# Editing an antibody Fv against an N-acetyltransferase

The target is [ribosomal protein bS18]-alanine N-acetyltransferase from Eubacteriales.

Target sequence: MIRKAELSDLNAIYEILSKTDDPWTVGVVESELKSESSKAFVYVDDEGAVQGFVDIKILYDEADLMHIAVSEEMRGQGIGAKLLAKAIEEAQDKAIALEVRQSNFKAINLYEKYDFLREGTRKNYYHGEDAVLMWRRK

Starting Fv, numbered sequentially along each chain: VH: EVQLVESGAEVKKPGSSVKVSCKASGGIFSDYFFSWVRQAPGQGLEWMGRILATLDSIRYAQKFQGRVTITADESTSTAYMELSSLRSEDTAVYYCARGSGNEDVDGMAYWGQGTTVTVSS VL: QSALTQPASVSGSLGQSVTISCTGTSSDVEYHSYVSWYQQHPGKAPNLMIYDTIRISGVSNRFSGSKSGNTASLTISGLQAEDEADYYCSSPEGNQPLVFGGGTKLTVL

Co-folded model of the target and the binder:
Amino acid sequence: MIRKAELSDLNAIYEILSKTDDPWTVGVVESELKSESSKAFVYVDDEGAVQGFVDIKILYDEADLMHIAVSEEMRGQGIGAKLLAKAIEEAQDKAIALEVRQSNFKAINLYEKYDFLREGTRKNYYHGEDAVLMWRRK
Amino acid sequence: EVQLVESGAEVKKPGSSVKVSCKASGGIFSDYFFSWVRQAPGQGLEWMGRILATLDSIRYAQKFQGRVTITADESTSTAYMELSSLRSEDTAVYYCARGSGNEDVDGMAYWGQGTTVTVSS
Amino acid sequence: QSALTQPASVSGSLGQSVTISCTGTSSDVEYHSYVSWYQQHPGKAPNLMIYDTIRISGVSNRFSGSKSGNTASLTISGLQAEDEADYYCSSPEGNQPLVFGGGTKLTVL
């Protein structure tokens, strides 16, 4: 089940993100959950545990996919794709941008399946790695 | 259990259209990509296009752009492919295929039995 | 100009290994490492064997996928008679969401 993220989810979200290649500090997570321009969602399993997170920042005419992650134990069950679809729905007709590590082929493939296209490379490294800039334009 | 059941074989005249259906079971229909792939006799596989109903996301292969229309009916869990302005070279088996829903291995994991479409005068 | 290039045929004897290549063009897909492999026996629908380099559940460990540069490879070790089939690679390429290679007929001698 996907629902809006709440401040009570802070620690669960932090734990999921801390195990990714792009961890956020607990302060960044809290800041995003409090942001008026951000729409954040969690995936909750049948036992009520938070197992996934997506954050999309909605601007006037564009959106930025800020982060998406699924707990290690729940990967491979389509949760990432459902979170991505939810973020796309929330962006409505707006173009969506994201950055992703060029070595993260699994994420890039998922984004391409959801109509994101590679449109550039950003030289601001992810720990010594270039990012691929991707856009979904409607 | 995932099953994709396609409509029966069709014989068509040049210039007409064909609409093939693919009824799906297993999982929530709108959560999966449904693709159409055809294979002419003795030839290889050709990807025609795909649909994801939850986002109304439809993509077509460039070769078929303008002649193919892919749709879905969530209420009947059925995907459709319509090919217009048929020619003899459109004689083929038309397959529907569904993704697994697992983004780690989300190729075309499930296939229908194929629908033979014969275009002849 | 975009296509996935496969050899038209390969052959091997029972118990040997064979490798089937799948090469994209250098223009729009040269960097895409995301290639899937399908097996098709005569008169049957294709069967997904490998997604990228990940073997699909239930597929024999005799099948393995690898990639290097603009080329993906399917290696089949310990060839058995039932491995005789057509094999297709697929990948996004250029502005196409998905294309198939031309297919490779594997003959087991």

Every structure and outcome here is a computed prediction, not a laboratory measurement.

## The heavy-chain loops and light-chain CDR1

What happens with heavy-chain L55N and E103T?

Prediction: The variant scores far below the starting design and has no reliable pose. Heavy-chain L55 originally rests against target A85, I88, E89 and Y114, while heavy-chain E103 hydrogen-bonds to the backbone of target G78 and G80. Asparagine may be too polar, or threonine too short.

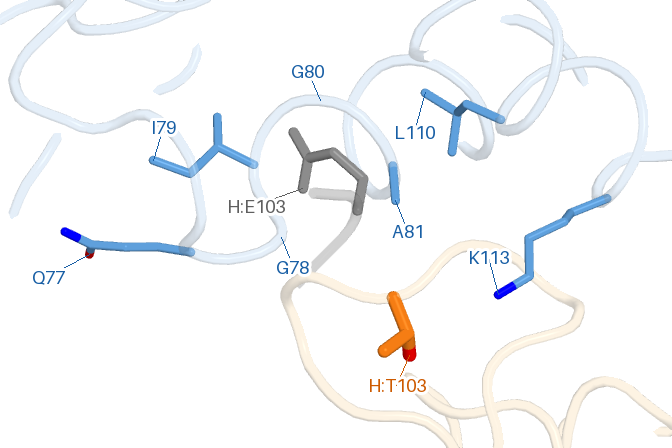
Heavy-chain E103T, overlaid on the earlier pose near target G78 and G80, with the old side chain gray, the new one orange and target residues blue. In every panel, a dashed line is a polar contact in that particular model; some don't hold up in repeat predictions, and the text doesn't count them.

How do heavy-chain T54I and light-chain S33I fare?

Prediction: They outperform the start in silico, and both are carried forward. Heavy-chain position 54 still only grazes target E89, light-chain position 33 loses its contact with target F105, and heavy-chain E103 gains packing against target L110. These contacts do not clearly explain the gain.

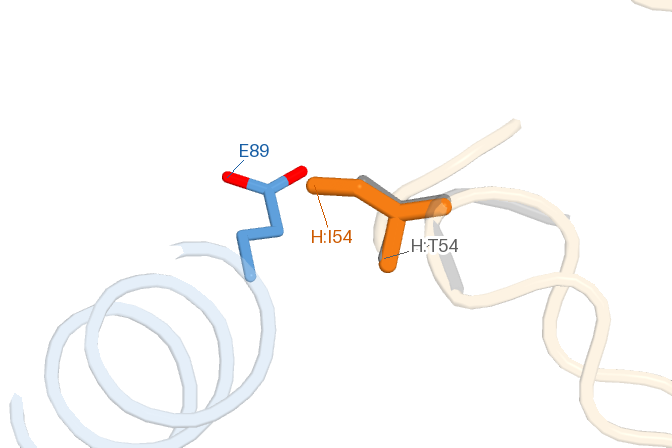
Heavy-chain T54I beside target E89.

What follows from heavy-chain D106Q with light-chain Y31D?

Prediction: This pair falls far below the best design so far, and its placement is uncertain. Neutral glutamine cannot keep the salt bridge from heavy-chain D106 to target K113, a plausible cost. Light-chain Y31 has no stable contact beforehand, but its edit could also contribute.

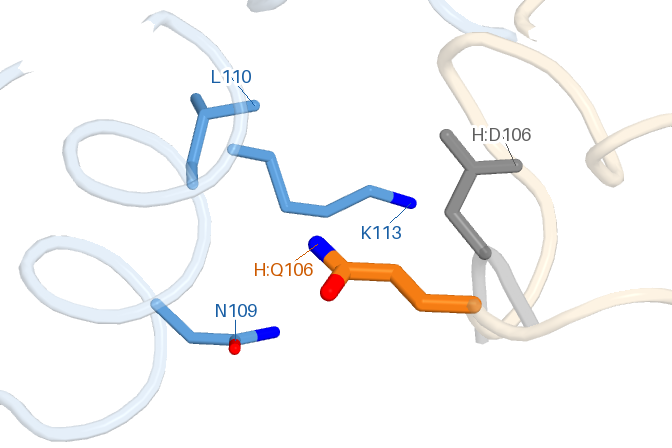
Heavy-chain D106Q, overlaid on the earlier pose near target N109, L110 and K113.

Where do heavy-chain G101H and E103V land?

Prediction: Far below the best design so far, without a dependable pose. Valine cannot reproduce glutamate's hydrogen bonds to the backbone of target G78 and G80. Histidine also adds bulk where glycine just brushes target G78, so either edit may be responsible.

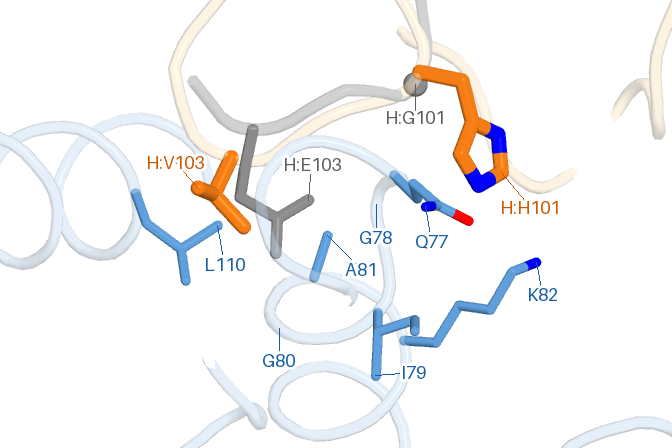
Heavy-chain G101H and E103V near target G78, G80 and L110.

What about heavy-chain S57H with G101L?

Prediction: The variant greatly underperforms the best design so far in silico and cannot be placed with confidence. Histidine may disrupt serine's hydrogen bond to target D115, and leucine may fit poorly beside target G78.

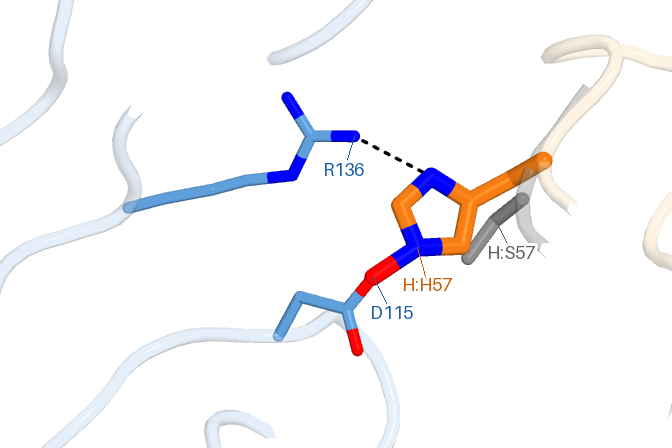
Heavy-chain S57H near target D115 and R136.

How does heavy-chain L52W combine with light-chain Y31E?

Prediction: Together they score far below the best design so far. Beforehand, heavy-chain L52 sits against target Y114 and light-chain Y31 has no consistent partner. With no trustworthy pose afterward, the effects of added bulk and added charge remain unresolved.

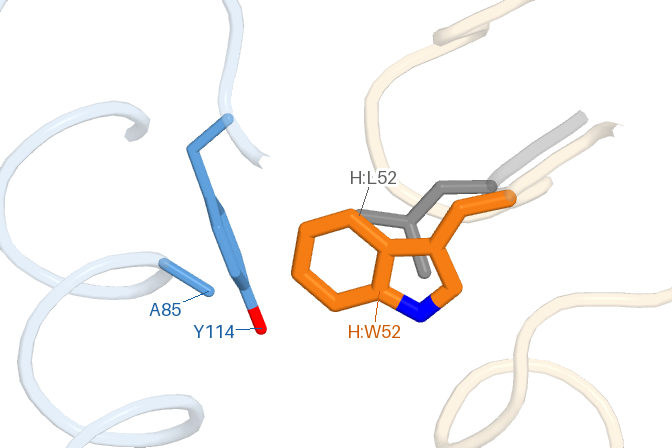
Heavy-chain L52W near target A85 and Y114.

What does light-chain Y34Q do alone?

Prediction: It scores about level with the best design so far and is not kept. Glutamine preserves the packing against target N109 and adds a hydrogen bond to it, but light-chain Y51 loses its own bond to that residue. The exchange may simply cancel out.

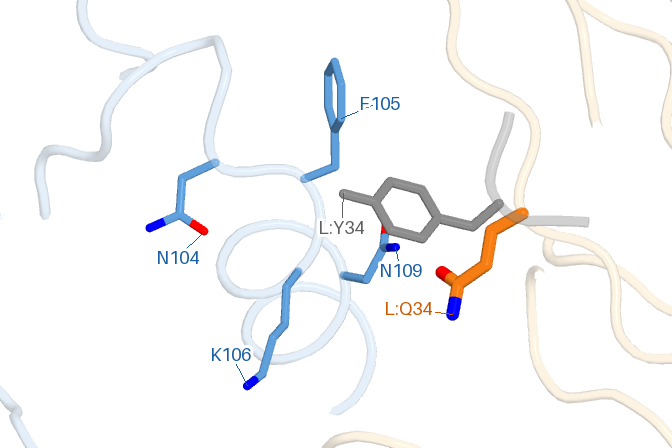
Light-chain Y34Q near target F105 and N109.

What comes of heavy-chain L55Y with light-chain H32Q?

Prediction: The result is far below the best design so far, with no clear pose. Leucine's nonpolar seat among target A85, I88 and Y114 may not accommodate tyrosine. Alternatively, glutamine may poorly replace the histidine ring against target F105.

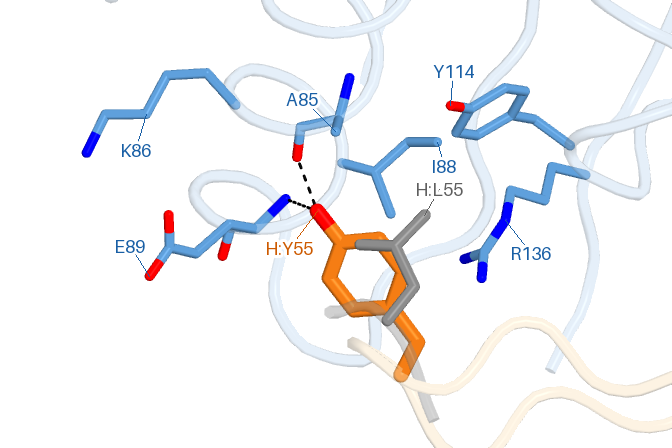
Heavy-chain L55Y among target A85, I88, E89 and Y114.

## Around the target's glycine-rich loop and lysines

How do heavy-chain S57F and N102Y compare?

Prediction: They underperform the best design so far by a wide margin in silico, leaving the pose unsettled. The original serine hydrogen-bonds to target D115, and the asparagine to the backbone of target G76. Large rings probably suit one or both polar sites poorly.

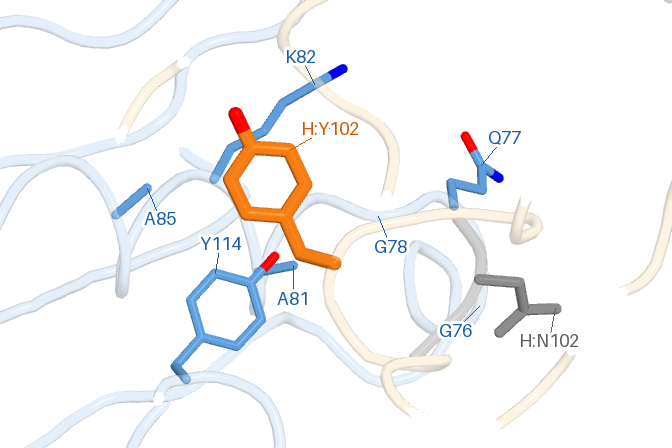
Heavy-chain N102Y, overlaid on the earlier pose near target G76, Q77 and G78.

What happens with heavy-chain G99E and N102D?

Prediction: This variant scores far above the best design so far, and both edits are kept. Where glycine has no stable contact, heavy-chain E99 forms a salt bridge with target K113. Heavy-chain D102 stays against target G76 but loses the backbone hydrogen bond.

Also lost are heavy-chain R50's salt bridge to target D115, heavy-chain E103's packing against target L110, and heavy-chain D106's backbone hydrogen bond to target K113. The new charge pair plausibly outweighs these losses, though neither edit is tested alone.

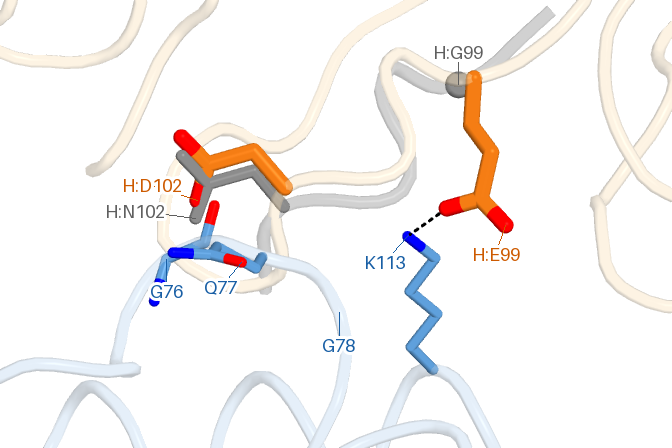
Heavy-chain G99E and N102D with target G76, G78 and K113.

What is the effect of heavy-chain R50S?

Prediction: It scores below the best design so far, so arginine stays. Arginine hydrogen-bonds to the backbone of target K113, which serine appears too short to reach. Heavy-chain R59 takes up that bond and heavy-chain E103 regains target L110, apparently without fully compensating.

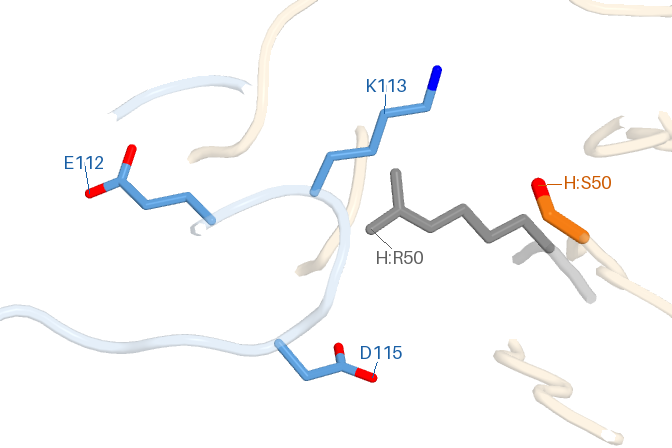
Heavy-chain R50S near target E112, K113 and D115.

How does heavy-chain D104Y fare?

Prediction: It outperforms the best design so far in silico and is carried forward. Aspartate only skims target G76 and K106, whereas tyrosine lies against K106, probably because a ring suits lysine's long hydrocarbon stem.

Heavy-chain E103 also gains a hydrogen bond to the backbone of target G76 and packing against target L110, while light-chain Y31 meets target R118. Heavy-chain D106 loses its salt bridge to target K113, which therefore seems dispensable with heavy-chain E99 present.

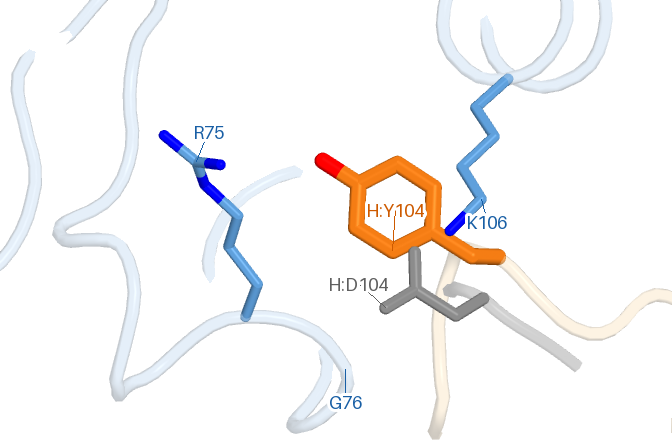
Heavy-chain D104Y near target R75, G76 and K106.

## Packing sites across both chains

What does light-chain Y31W change?

Prediction: The variant roughly ties the best design so far, and tyrosine stays. Tryptophan gives up the packing against target R118 without finding a lasting replacement, suggesting that this contact contributes little.

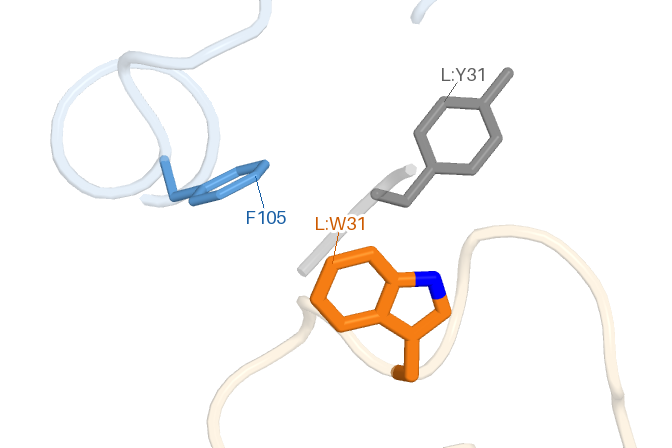
Light-chain Y31W near target F105, with the old binder overlaid on the new pose.

What happens when heavy-chain L52W accompanies heavy-chain G101N?

Prediction: The pair scores on a par with the best design so far and is not adopted. In a different pose, tryptophan touches target K113 as well as Y114, while heavy-chain position 101 loses its backbone hydrogen bond to target G78. Tryptophan can thus be accommodated here, so its earlier result may reflect the partner edit or the surrounding sequence.

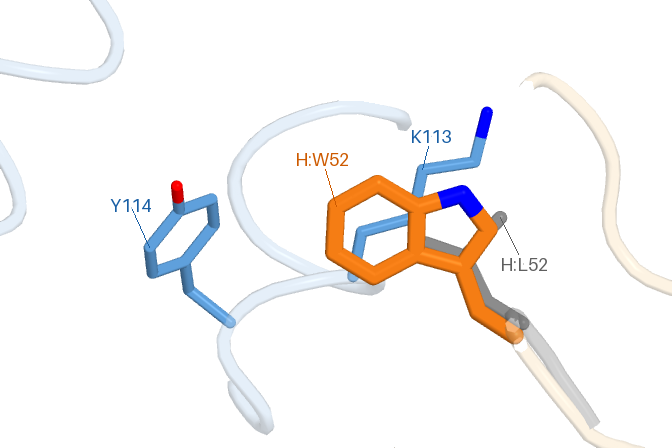
Heavy-chain L52W near target K113 and Y114, with the old binder overlaid on the new pose.

Where do heavy-chain L55I and D106E land?

Prediction: They score below the best design so far. Isoleucine keeps target A85, I88 and Y114 but loses E89. The new glutamate only grazes target N109 and K113, much as aspartate grazes K113. Heavy-chain I54 gains packing against target A85, while heavy-chain E103 loses its bond to target G76. Altered branching or extra length may disturb the fit.

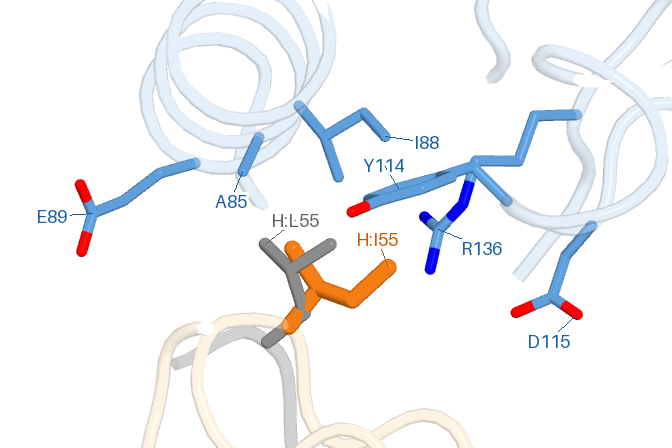
Heavy-chain L55I among target A85, I88, E89 and Y114.

What follows from heavy-chain E99T and Y104R?

Prediction: In silico, this variant greatly underperforms the best design so far and lacks a credible pose. Threonine cannot keep the salt bridge to target K113, and arginine replaces the ring against target K106 with a like charge. Both plausibly weaken the match to these lysines.

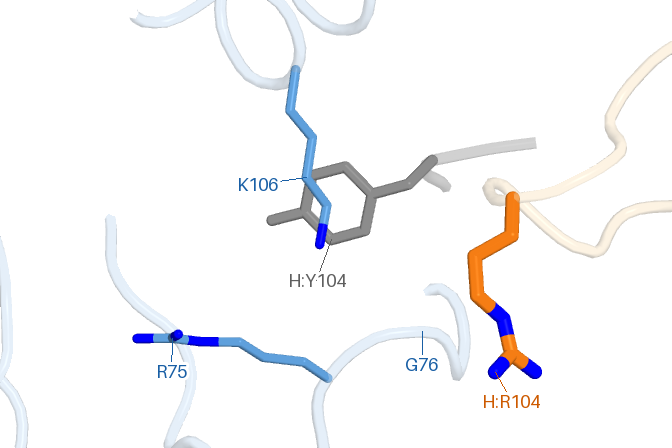
Heavy-chain Y104R near target R75, G76 and K106.

## What this target wants

The best design overall scores far above the start and has a confidently predicted interface. It carries heavy-chain T54I, G99E, N102D and D104Y, plus light-chain S33I.

Final sequence: VH: EVQLVESGAEVKKPGSSVKVSCKASGGIFSDYFFSWVRQAPGQGLEWMGRILAILDSIRYAQKFQGRVTITADESTSTAYMELSSLRSEDTAVYYCARESGDEYVDGMAYWGQGTTVTVSS VL: QSALTQPASVSGSLGQSVTISCTGTSSDVEYHIYVSWYQQHPGKAPNLMIYDTIRISGVSNRFSGSKSGNTASLTISGLQAEDEADYYCSSPEGNQPLVFGGGTKLTVL

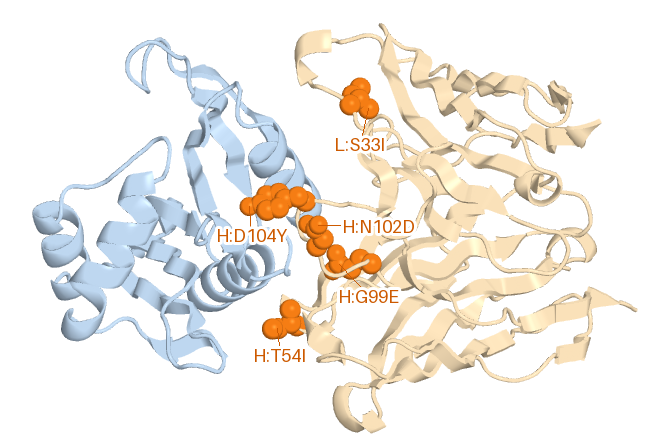
The final complex, with the target pale blue, the binder pale orange and side chains that differ from the start as orange spheres.

In heavy-chain CDR3, the predictions favor glutamate at 99 for target K113, alongside aspartate at 102. They also favor glutamate at 103 to accept hydrogen bonds from the target's glycine-rich loop, and tyrosine at 104 against target K106.

Elsewhere on the heavy chain, they favor leucine at 55 for the patch around target I88 and Y114, a long hydrogen-bond donor at 50, and a small polar residue at 57 facing target D115. Heavy-chain F33 packing and the R59 salt bridge also support the modelled interface, though neither is tested. Light-chain positions 31 and 34 tolerate the single edits tried.

The predictions disfavor shortening heavy-chain R50 to serine. Less certainly, since these edits come in pairs, they argue against replacing heavy-chain L55, E103 or D106, putting rings at heavy-chain 57, making light-chain 31 acidic, or bringing positive charge toward target K106.